# Side-chain substitutions in a minibinder against a rhodanese domain-containing protein

The surface covered by the binder consists mostly of loops, with a short stretch of helix, and mixes charged, polar and hydrophobic side chains. It belongs to the target, a rhodanese domain-containing protein from Pseudomonadota. The binder is a 69-residue minibinder.

Target sequence: MPIRTGHRPSTTAATPHMQLDQQPQNPLSQALIEEISQLDGVFLAWSDRAPPNTVGFFLKPEEAKGAENAFMLSTEFAHVHPYPDHSLHLPVPEPLRSQAIEAGWAEPHPLAGYPTISDLMVMVYAPRDKGELAVVKTLVKSAWANASGRLG

Starting binder: MKKYNFRNRKEVRELFREAMQEVKAGDPGDYDEIVKKFIERLKALGLSDEEIKAIVKEFKLYVKEGLPI

In silico complex, binder last:
Amino acid sequence: MPIRTGHRPSTTAATPHMQLDQQPQNPLSQALIEEISQLDGVFLAWSDRAPPNTVGFFLKPEEAKGAENAFMLSTEFAHVHPYPDHSLHLPVPEPLRSQAIEAGWAEPHPLAGYPTISDLMVMVYAPRDKGELAVVKTLVKSAWANASGRLG
Amino acid sequence: MKKYNFRNRKEVRELFREAMQEVKAGDPGDYDEIVKKFIERLKALGLSDEEIKAIVKEFKLYVKEGLPI
């Protein structure tokens, strides 16, 4: 995994857990949503638990075969925050979770491991260009693979 | 932070989601009754008092601060 260039974005220390800077002028969220929505079993809905207009990536119940920590509340396995944030929250499976954090792409959610929040939960920072979008897509696809039972 | 992973998490998350929907749909005056009902449903799952306290604390944080993810 490449190292994210520059320093980590500023983020809030608590909930709502938000990215506060380094968003691109032209956000790449729509391109991300379009690609992830085409993965097997995925449907879009407003997130179960997030600020208004947060797009959630859900699995159909029959496809949601992953362990409990692969999901947010129902079968939601990732979501992307709206303007101006554009960061994502998702459970990322190990070892990729640790690698993404070390390489500067992600940080733990401040409430990761709380009763209803996966211990794998991270924020993934808003991609600033198409190269970064490719890394973010890899992280979201890993969450999808874990949530759909394809990793084990 | 204490982890509650993989023990009644599916059922707890479903009850949590249902309680969140009740708060979103209801009048502000219904909050105490919604929380009381939520606690009783968690007890019915066989959760410990410590687990229920942690879950309810998380729920109150969510409601107080809006959709806090």
């Amino acid at each position: 995994m490449p190292i994210r260039t520059g320093h980590r974005p500023s983020t809030t220390a608590a909930t709502p857990h938000m990215q506060l800077d380094q968003q691109p002028q032209n956000p790449l969220s729509q391109a991300l949503i379009e690609e992830i929505s085409q993965l097997d079993g995925v449907f879009l809905a407003w997130s179960d638990r997030a600020p208004p207009n947060t797009v959630g990536f859900f699995l159909k119940p029959e496809e949601a075969k992953g362990a409990e920590n692969a999901f947010m509340l129902s079968t939601e396995f990732a979501h992307v925050h709206p303007y101006p944030d554009h960061s994502l929250h998702l459970p990322v499976p190990e070892p990729l979770r640790s690698q993404a954090i070390e390489a500067g792409w992600a940080e733990p959610h401040p409430l990761a491991g709380y009763p209803t929040i996966s211990d794998l939960m991270v924020m993934v920072y808003a991609p600033r260009d198409k190269g970064e979008l490719a890394v973010v897509k890899t992280l979201v696809k890993s969450a999808w693979a874990n949530a759909s039972g394809r990793l084990g | 932070m204490k982890k509650y992973n993989f023990r009644n998490r599916k059922e707890v998350r479903e009850l949590f989601r249902e309680a969140m929907q009740e708060v979103k749909a209801g009048d502000p005056g219904d909050y105490d009754e919604i929380v009381k009902k939520f606690i009783e449903r968690l007890k019915a799952l066989g959760l410990s008092d410590e687990e229920i306290k942690a879950i309810v604390k998380e729920f109150k944080l969510y409601v107080k601060e809006g959709l806090p993810i």

All structures and binding effects described here are computed, not measured. Each variant is built on and compared with the baseline, the best design so far. Substitutions always refer to the binder.

## 1. K24H/A54S

When it comes to K24H/A54S, predicted binding gets worse. In the baseline, binder K24 in helix 1 only grazes target D48, and binder A54 in helix 3 lies at the edge of target P115. The variant cannot be placed reliably on the target, and such marginal contacts do not explain why. The starting design remains the baseline.

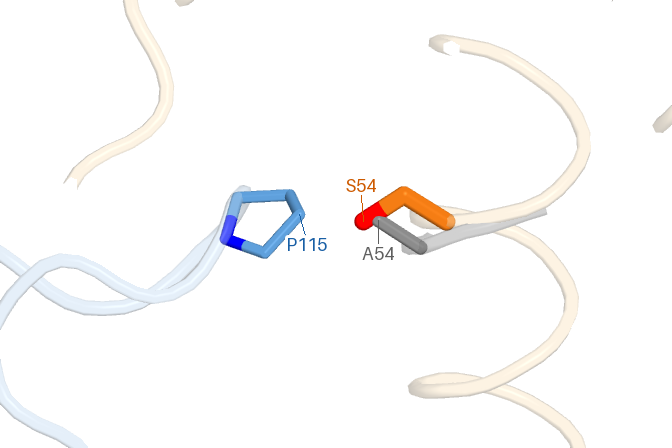
A54S beside target P115, with the old side chain in gray, the new one in orange and the target in blue. Only one of the repeated predictions is pictured each time, with dashes for its possible hydrogen bonds; the text follows the consensus of the predictions, so the two can differ.

## 2. F16W/L61I/L67V

It seems that the F16W/L61I/L67V variant binds less strongly than the baseline in the prediction. Binder F16 in helix 1 rests against target R49, L73 and T116, while the two leucines are peripheral. Tryptophan may be too bulky there, but the variant's placement is too uncertain to show this, and all three substitutions are dropped.

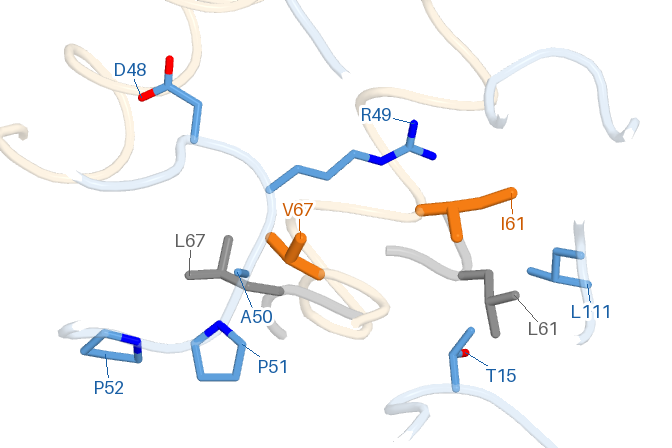
L67V and L61I with nearby target residues, including T15, R49, A50 and L111.

## 3. M20R/I55L

Variant M20R/I55L behaves as a compromised binder in the model and is set aside. Binder M20 lies against target R49 and L73, and binder I55 against target P115. An arginine beside R49 could be repelled, although no dependable arrangement emerges to separate that effect from the change at position 55.

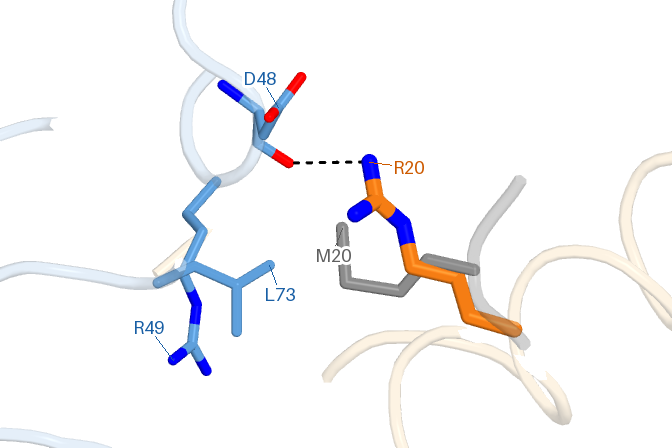
M20R near target D48, R49 and L73.

## 4. R13K

With R13K, predicted binding improves. Binder R13, in helix 1, forms a salt bridge with target E68 and hydrogen bonds to the backbone of target E68 and L73. Lysine keeps the salt bridge and the contacts with target L73 and T116, but bonds to the backbone of target E68, F71 and M72. Its compact ammonium group plausibly fits this cluster of carbonyl oxygens better than a broad guanidinium group. R13K enters the baseline.

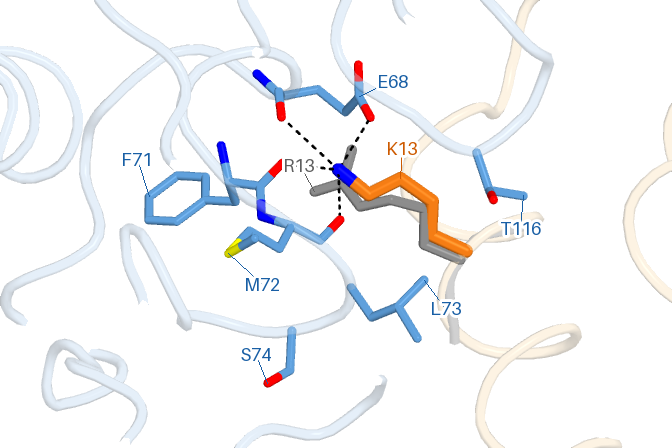
R13K among target E68, F71, M72, L73 and T116.

## 5. R17I/E65N

With R17I/E65N, the modelled complex seems much more loosely bound. Isoleucine at binder position 17 keeps arginine's contact with target L73, and the new loop asparagine only brushes target T15 and P16, where glutamate had no stable partner. The contacts do not account for so large a loss. Neither substitution is kept.

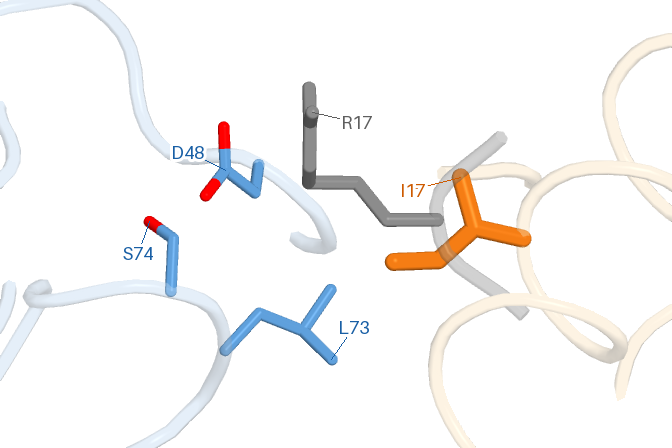
R17I near target D48, L73 and S74.

## 6. I55Y

When it comes to I55Y, binding is expected to weaken. Binder I55 touches target P115, and tyrosine extends that contact to target T116. The wider contact brings no benefit, perhaps because a large ring hinders helix 3 from settling against this loop. The baseline keeps isoleucine.

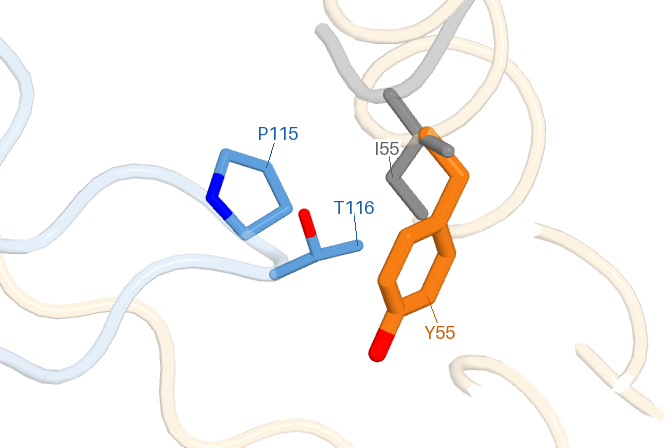
I55Y against target P115 and T116.

## 7. K3Y/F16Y

The K3Y/F16Y variant is predicted to bind more strongly than the baseline. Binder F16 here contacts target T116, whereas Y16 also lies against target R49 and L73 and hydrogen bonds to R49. Binder position 3 goes from grazing target G113 to having no consistent partner. The added hydroxyl at position 16 is the likelier explanation, though it is not tested alone. Both substitutions carry forward.

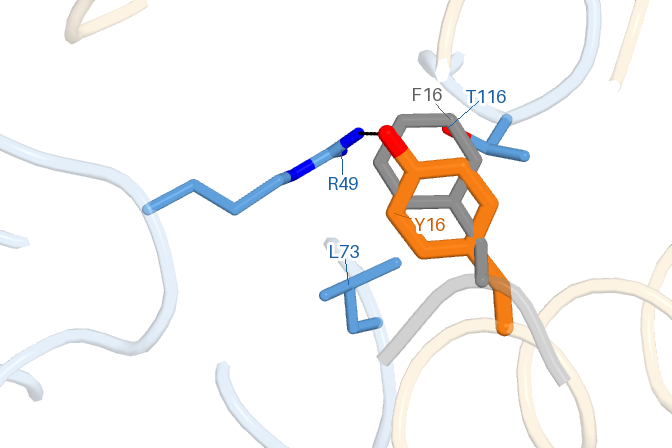
F16Y beside target R49, L73 and T116.

## 8. I69E

Variant I69E behaves as a severely compromised binder in the prediction. The binder's C-terminal isoleucine lies against target R49 and I117, while its backbone hydrogen bonds to target R49 and H109. Glutamate holds none of these contacts, and the bond from binder Y16 to target R49 also disappears. A hydrophobic side chain apparently helps to seat the tail, so I69 stays.

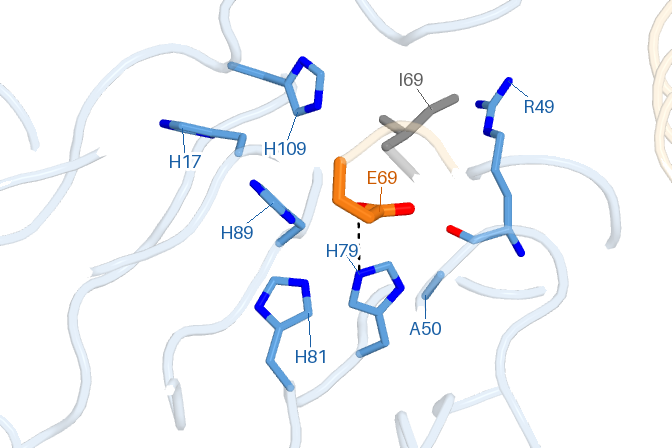
I69E near target H17, R49, A50, H79 and H109.

## 9. F6M/Y62F

With F6M/Y62F, computed binding improves. Methionine at binder position 6 retains phenylalanine's contact with target P115. In helix 3, binder Y62 has no lasting contact, but F62 nestles among target T15, R49, L111 and I117. Losing the hydroxyl probably makes the ring easier to bury in this partly hydrophobic patch, although the two effects are not separated. The pair joins the baseline.

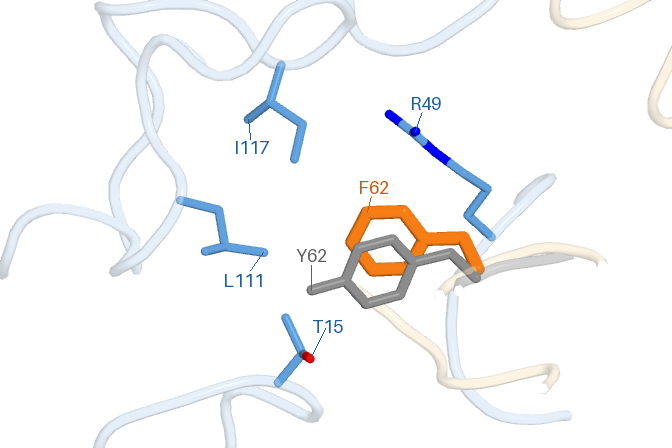
Y62F among target T15, R49, L111 and I117.

## 10. Y3H/Y4F

With Y3H/Y4F, the predicted complex seems more loosely bound. In the current baseline, binder Y3 touches target P115 and shares a backbone hydrogen bond with target G113, while binder Y4 contacts target D119. In the variant, H3 touches G113 without that bond and F4 turns to P115. The N-terminal loop may be less securely held, and the pair is discarded.

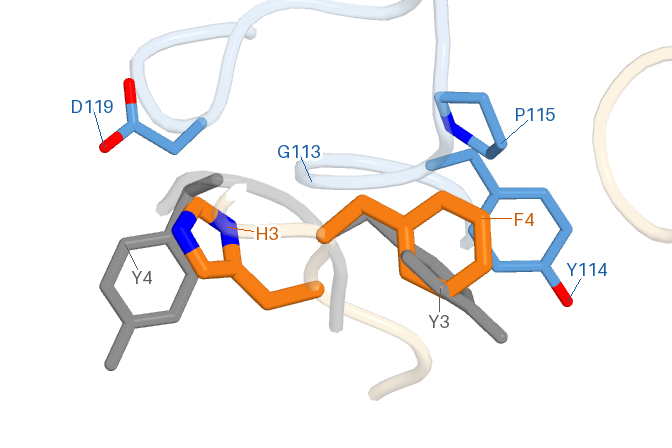
Y3H and Y4F near target G113, Y114, P115 and D119.

## 11. E58S/L61I

When it comes to E58S/L61I, predicted binding gets far worse. Binder E58 in helix 3 forms a salt bridge with target R49 and hydrogen bonds to both the side chain and backbone of target T116. Serine, short and uncharged, makes none of these bonds. Binder position 61 loses only faint contacts with target T15 and L111, so the missing carboxylate is the more probable cause. The baseline stands.

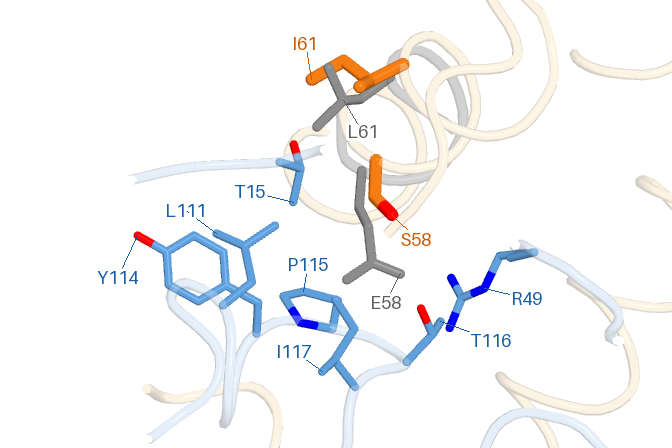
E58S and L61I with target T15, R49, L111, T116 and I117.

## 12. L15A/L67Y/I69E

It seems from the model that the L15A/L67Y/I69E variant binds much less strongly than the baseline. Binder position 15 has no regular target contact in either form, and binder Y67 gains contacts with target A50, P51 and P52. Binder E69 now forms a salt bridge with target R49 and backbone bonds to target H79, H81 and H89, but gives up isoleucine's contacts with target A50, H109 and I117. The new interactions apparently fail to compensate, and nothing is retained.

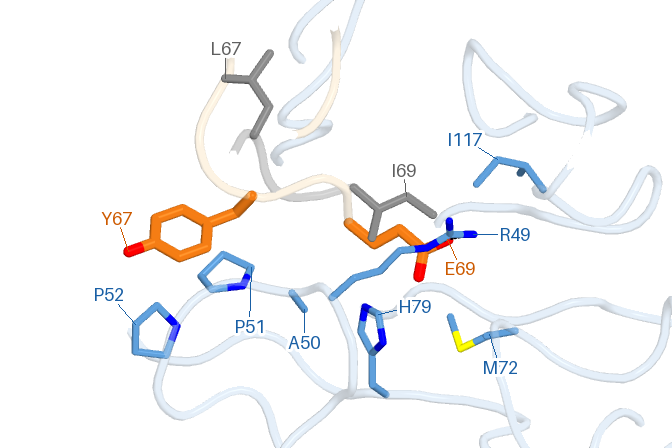
I69E and L67Y near target R49, A50, P51, P52 and H79.

## 13. I69E

Variant I69E, made alone on the current baseline, again behaves as a much poorer binder in the model. The binder's terminal residue loses its hold on target H17, R49, A50, H109 and I117, and binder R9 loses backbone partners at target Y114 and I117. This substitution is thus sufficient for a large predicted loss on two different backgrounds. Isoleucine is kept.

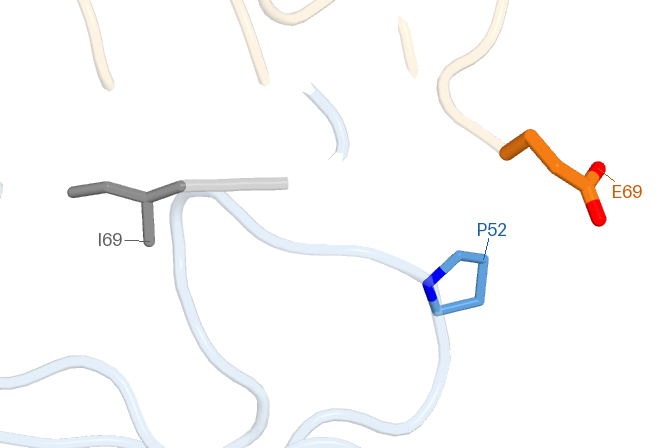
I69E near target P52, with the old binder laid onto the new pose.

## 14. Y4K/R9L/I55V

With Y4K/R9L/I55V, predicted binding improves. Binder L9 gives up arginine's salt bridge with target E68 and its bonds to the backbone of target Y114, P115 and I117, resting instead against E68 and target T116. Binder K4 loses tyrosine's contact with target D119, and binder V55 still touches P115.

Meanwhile, binder Y3 gains a hydrogen bond to the backbone of target E68 and contacts with target N69 and T116. The smaller leucine may make room for it, but no single substitution can be credited. All three enter the baseline.

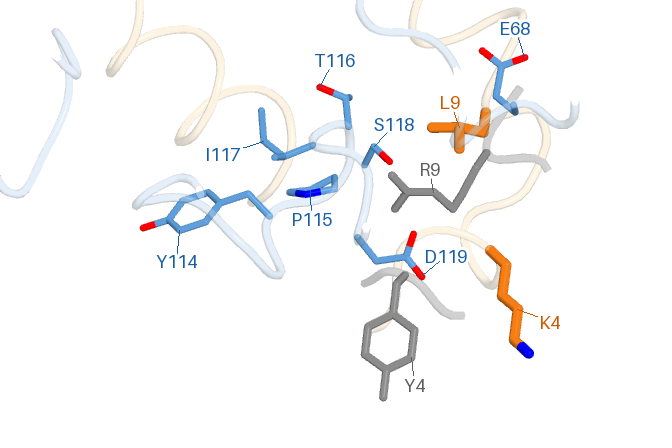
R9L and Y4K beside target E68 and the loop from Y114 to D119.

## 15. Y3K/F62Y

With Y3K/F62Y, the modelled complex seems more loosely bound. Lysine at binder position 3 loses tyrosine's bond to target E68 and its contacts with target N69, T116, I117 and S118. Binder Y62 keeps only target R49 from the patch that phenylalanine occupies, and the whole binder shifts. Either reversion could be responsible, and neither is adopted.

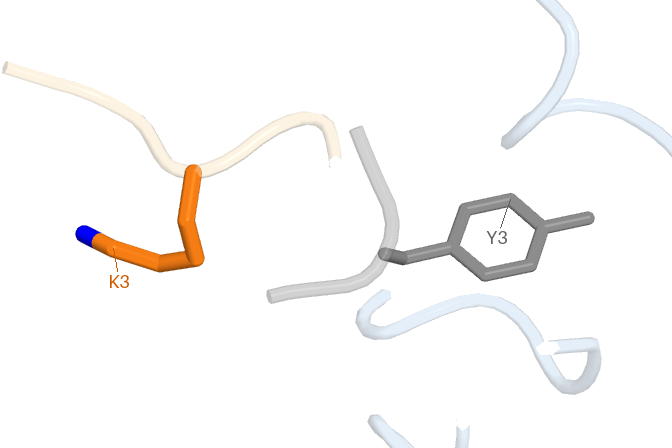
Y3K, with the old binder laid onto the new pose and no target residue close enough to be drawn.

## 16. Y3W/Y16K

When it comes to Y3W/Y16K, computed binding gets much worse. Binder W3 touches target P115 instead of reaching target E68 and N69. Binder K16 hydrogen bonds to target T116 but loses tyrosine's contacts with target R49 and L73, and the binder moves on the surface. A positive charge may be ill suited beside R49, though both substitutions disrupt contacts. The two tyrosines remain.

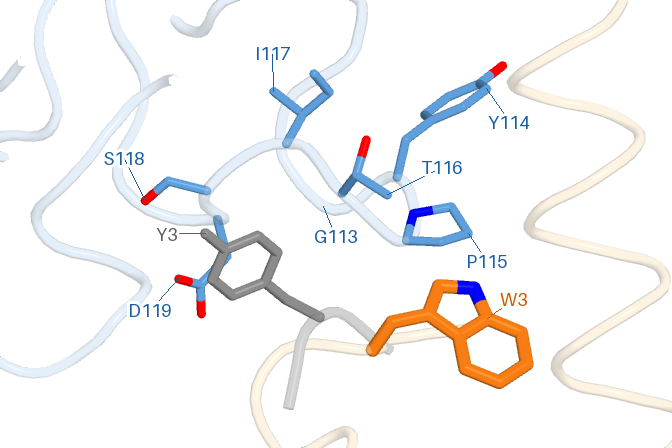
Y3W beside the target loop from G113 to D119.

## 17. Q21Y/A54I

The Q21Y/A54I variant is predicted to bind about as strongly as the baseline. Binder Y21 loses glutamine's hydrogen bond to target D48, while binder I54 lies against target Y114 and P115, where alanine scarcely reaches. Binder Y3 also loses its hold on target E68, N69 and T116. Gains and losses may cancel, and the baseline is unchanged.

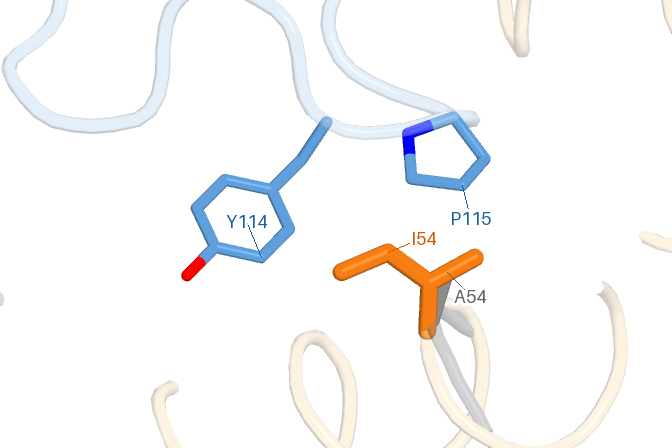
A54I against target Y114 and P115.

## 18. P68R

Variant P68R behaves as a binder equivalent to the baseline in the model. Proline in the binder's tail only skims target D48 and A50 to P52. Arginine contacts target P16, A50 and P51, and its backbone bonds to target T15, but binder K24 loses its salt bridge with D48. The extra contacts yield no net gain, so proline stays.

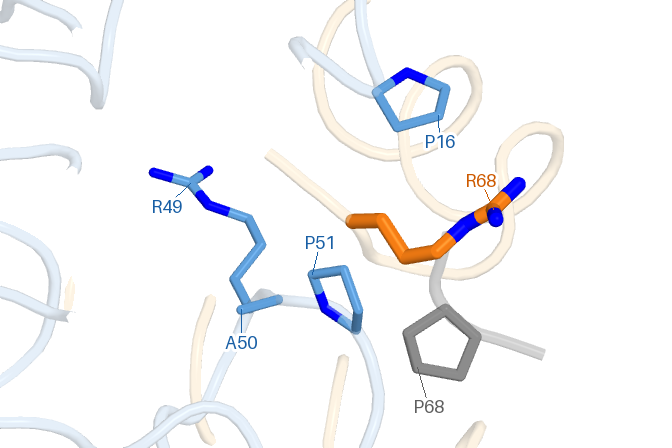
P68R near target P16, R49, A50 and P51, with the old binder laid onto the new pose.

## 19. L9Y/K13E

With L9Y/K13E, predicted binding weakens sharply, and the variant has no trustworthy placement. In the baseline, binder L9 and K13 both lie against target E68 and T116. Glutamate at position 13 would face E68 and the backbone carbonyls that accept lysine's hydrogen bonds, making repulsion a likely cause. The bulk of tyrosine at position 9 may also contribute. Both are dropped.

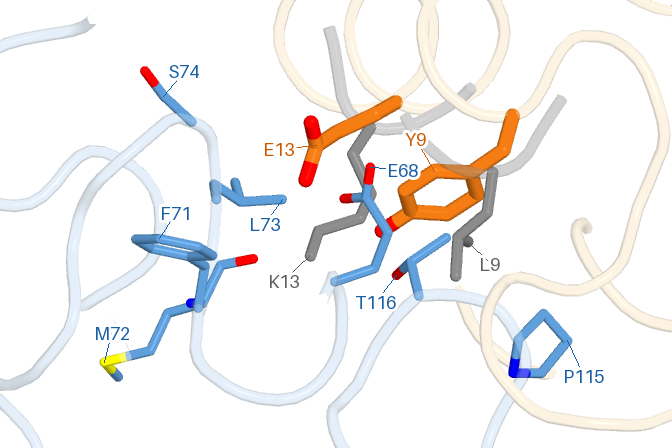
K13E and L9Y near target E68, F71, M72, L73 and T116.

## The final design and the target's preferences

The best design is variant 14, which carries K3Y/Y4K/F6M/R9L/R13K/F16Y/I55V/Y62F. It is predicted to bind far better than the starting design, with a confidently modelled interface.

Final binder: MKYKNMRNLKEVKELYREAMQEVKAGDPGDYDEIVKKFIERLKALGLSDEEIKAVVKEFKLFVKEGLPI

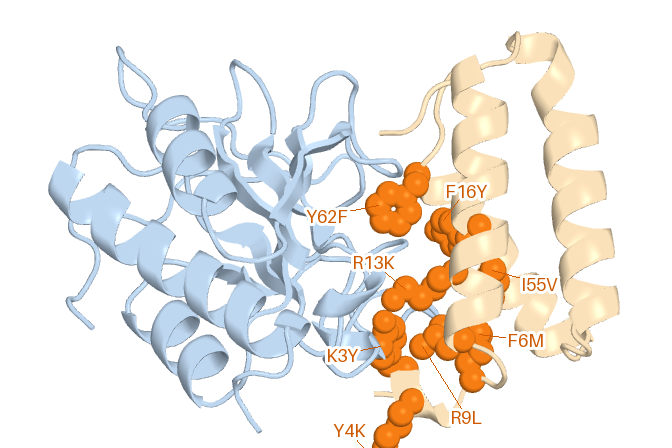
The whole final complex, with the target in pale blue, the binder in pale orange and the side chains that differ from the start as orange spheres.

In binder helix 1, the predictions favor lysine at position 13, facing target E68 and the backbone of F71 and M72. They also favor tyrosine at position 16, which covers target L73 and T116 and bonds to R49. In helix 3, they favor glutamate at position 58, bridging target R49 and T116, and phenylalanine at position 62, against target L111 and I117.

Around this core, the favored binder has a small aliphatic residue at position 55 beside target P115, tyrosine at position 3, leucine at position 9 and isoleucine at position 69, although the terminal contacts vary between models. Only the preferences at positions 13, 55 and 69 draw on single substitutions, and the rest are inferred from combinations.

The predictions argue most clearly against glutamate at binder position 69 and tyrosine at position 55. Less directly, they disfavor a negative charge at position 13, a positive charge at 16 or 20, and removal of the carboxylate at 58. Extra contacts at the rim bring no predicted advantage by themselves.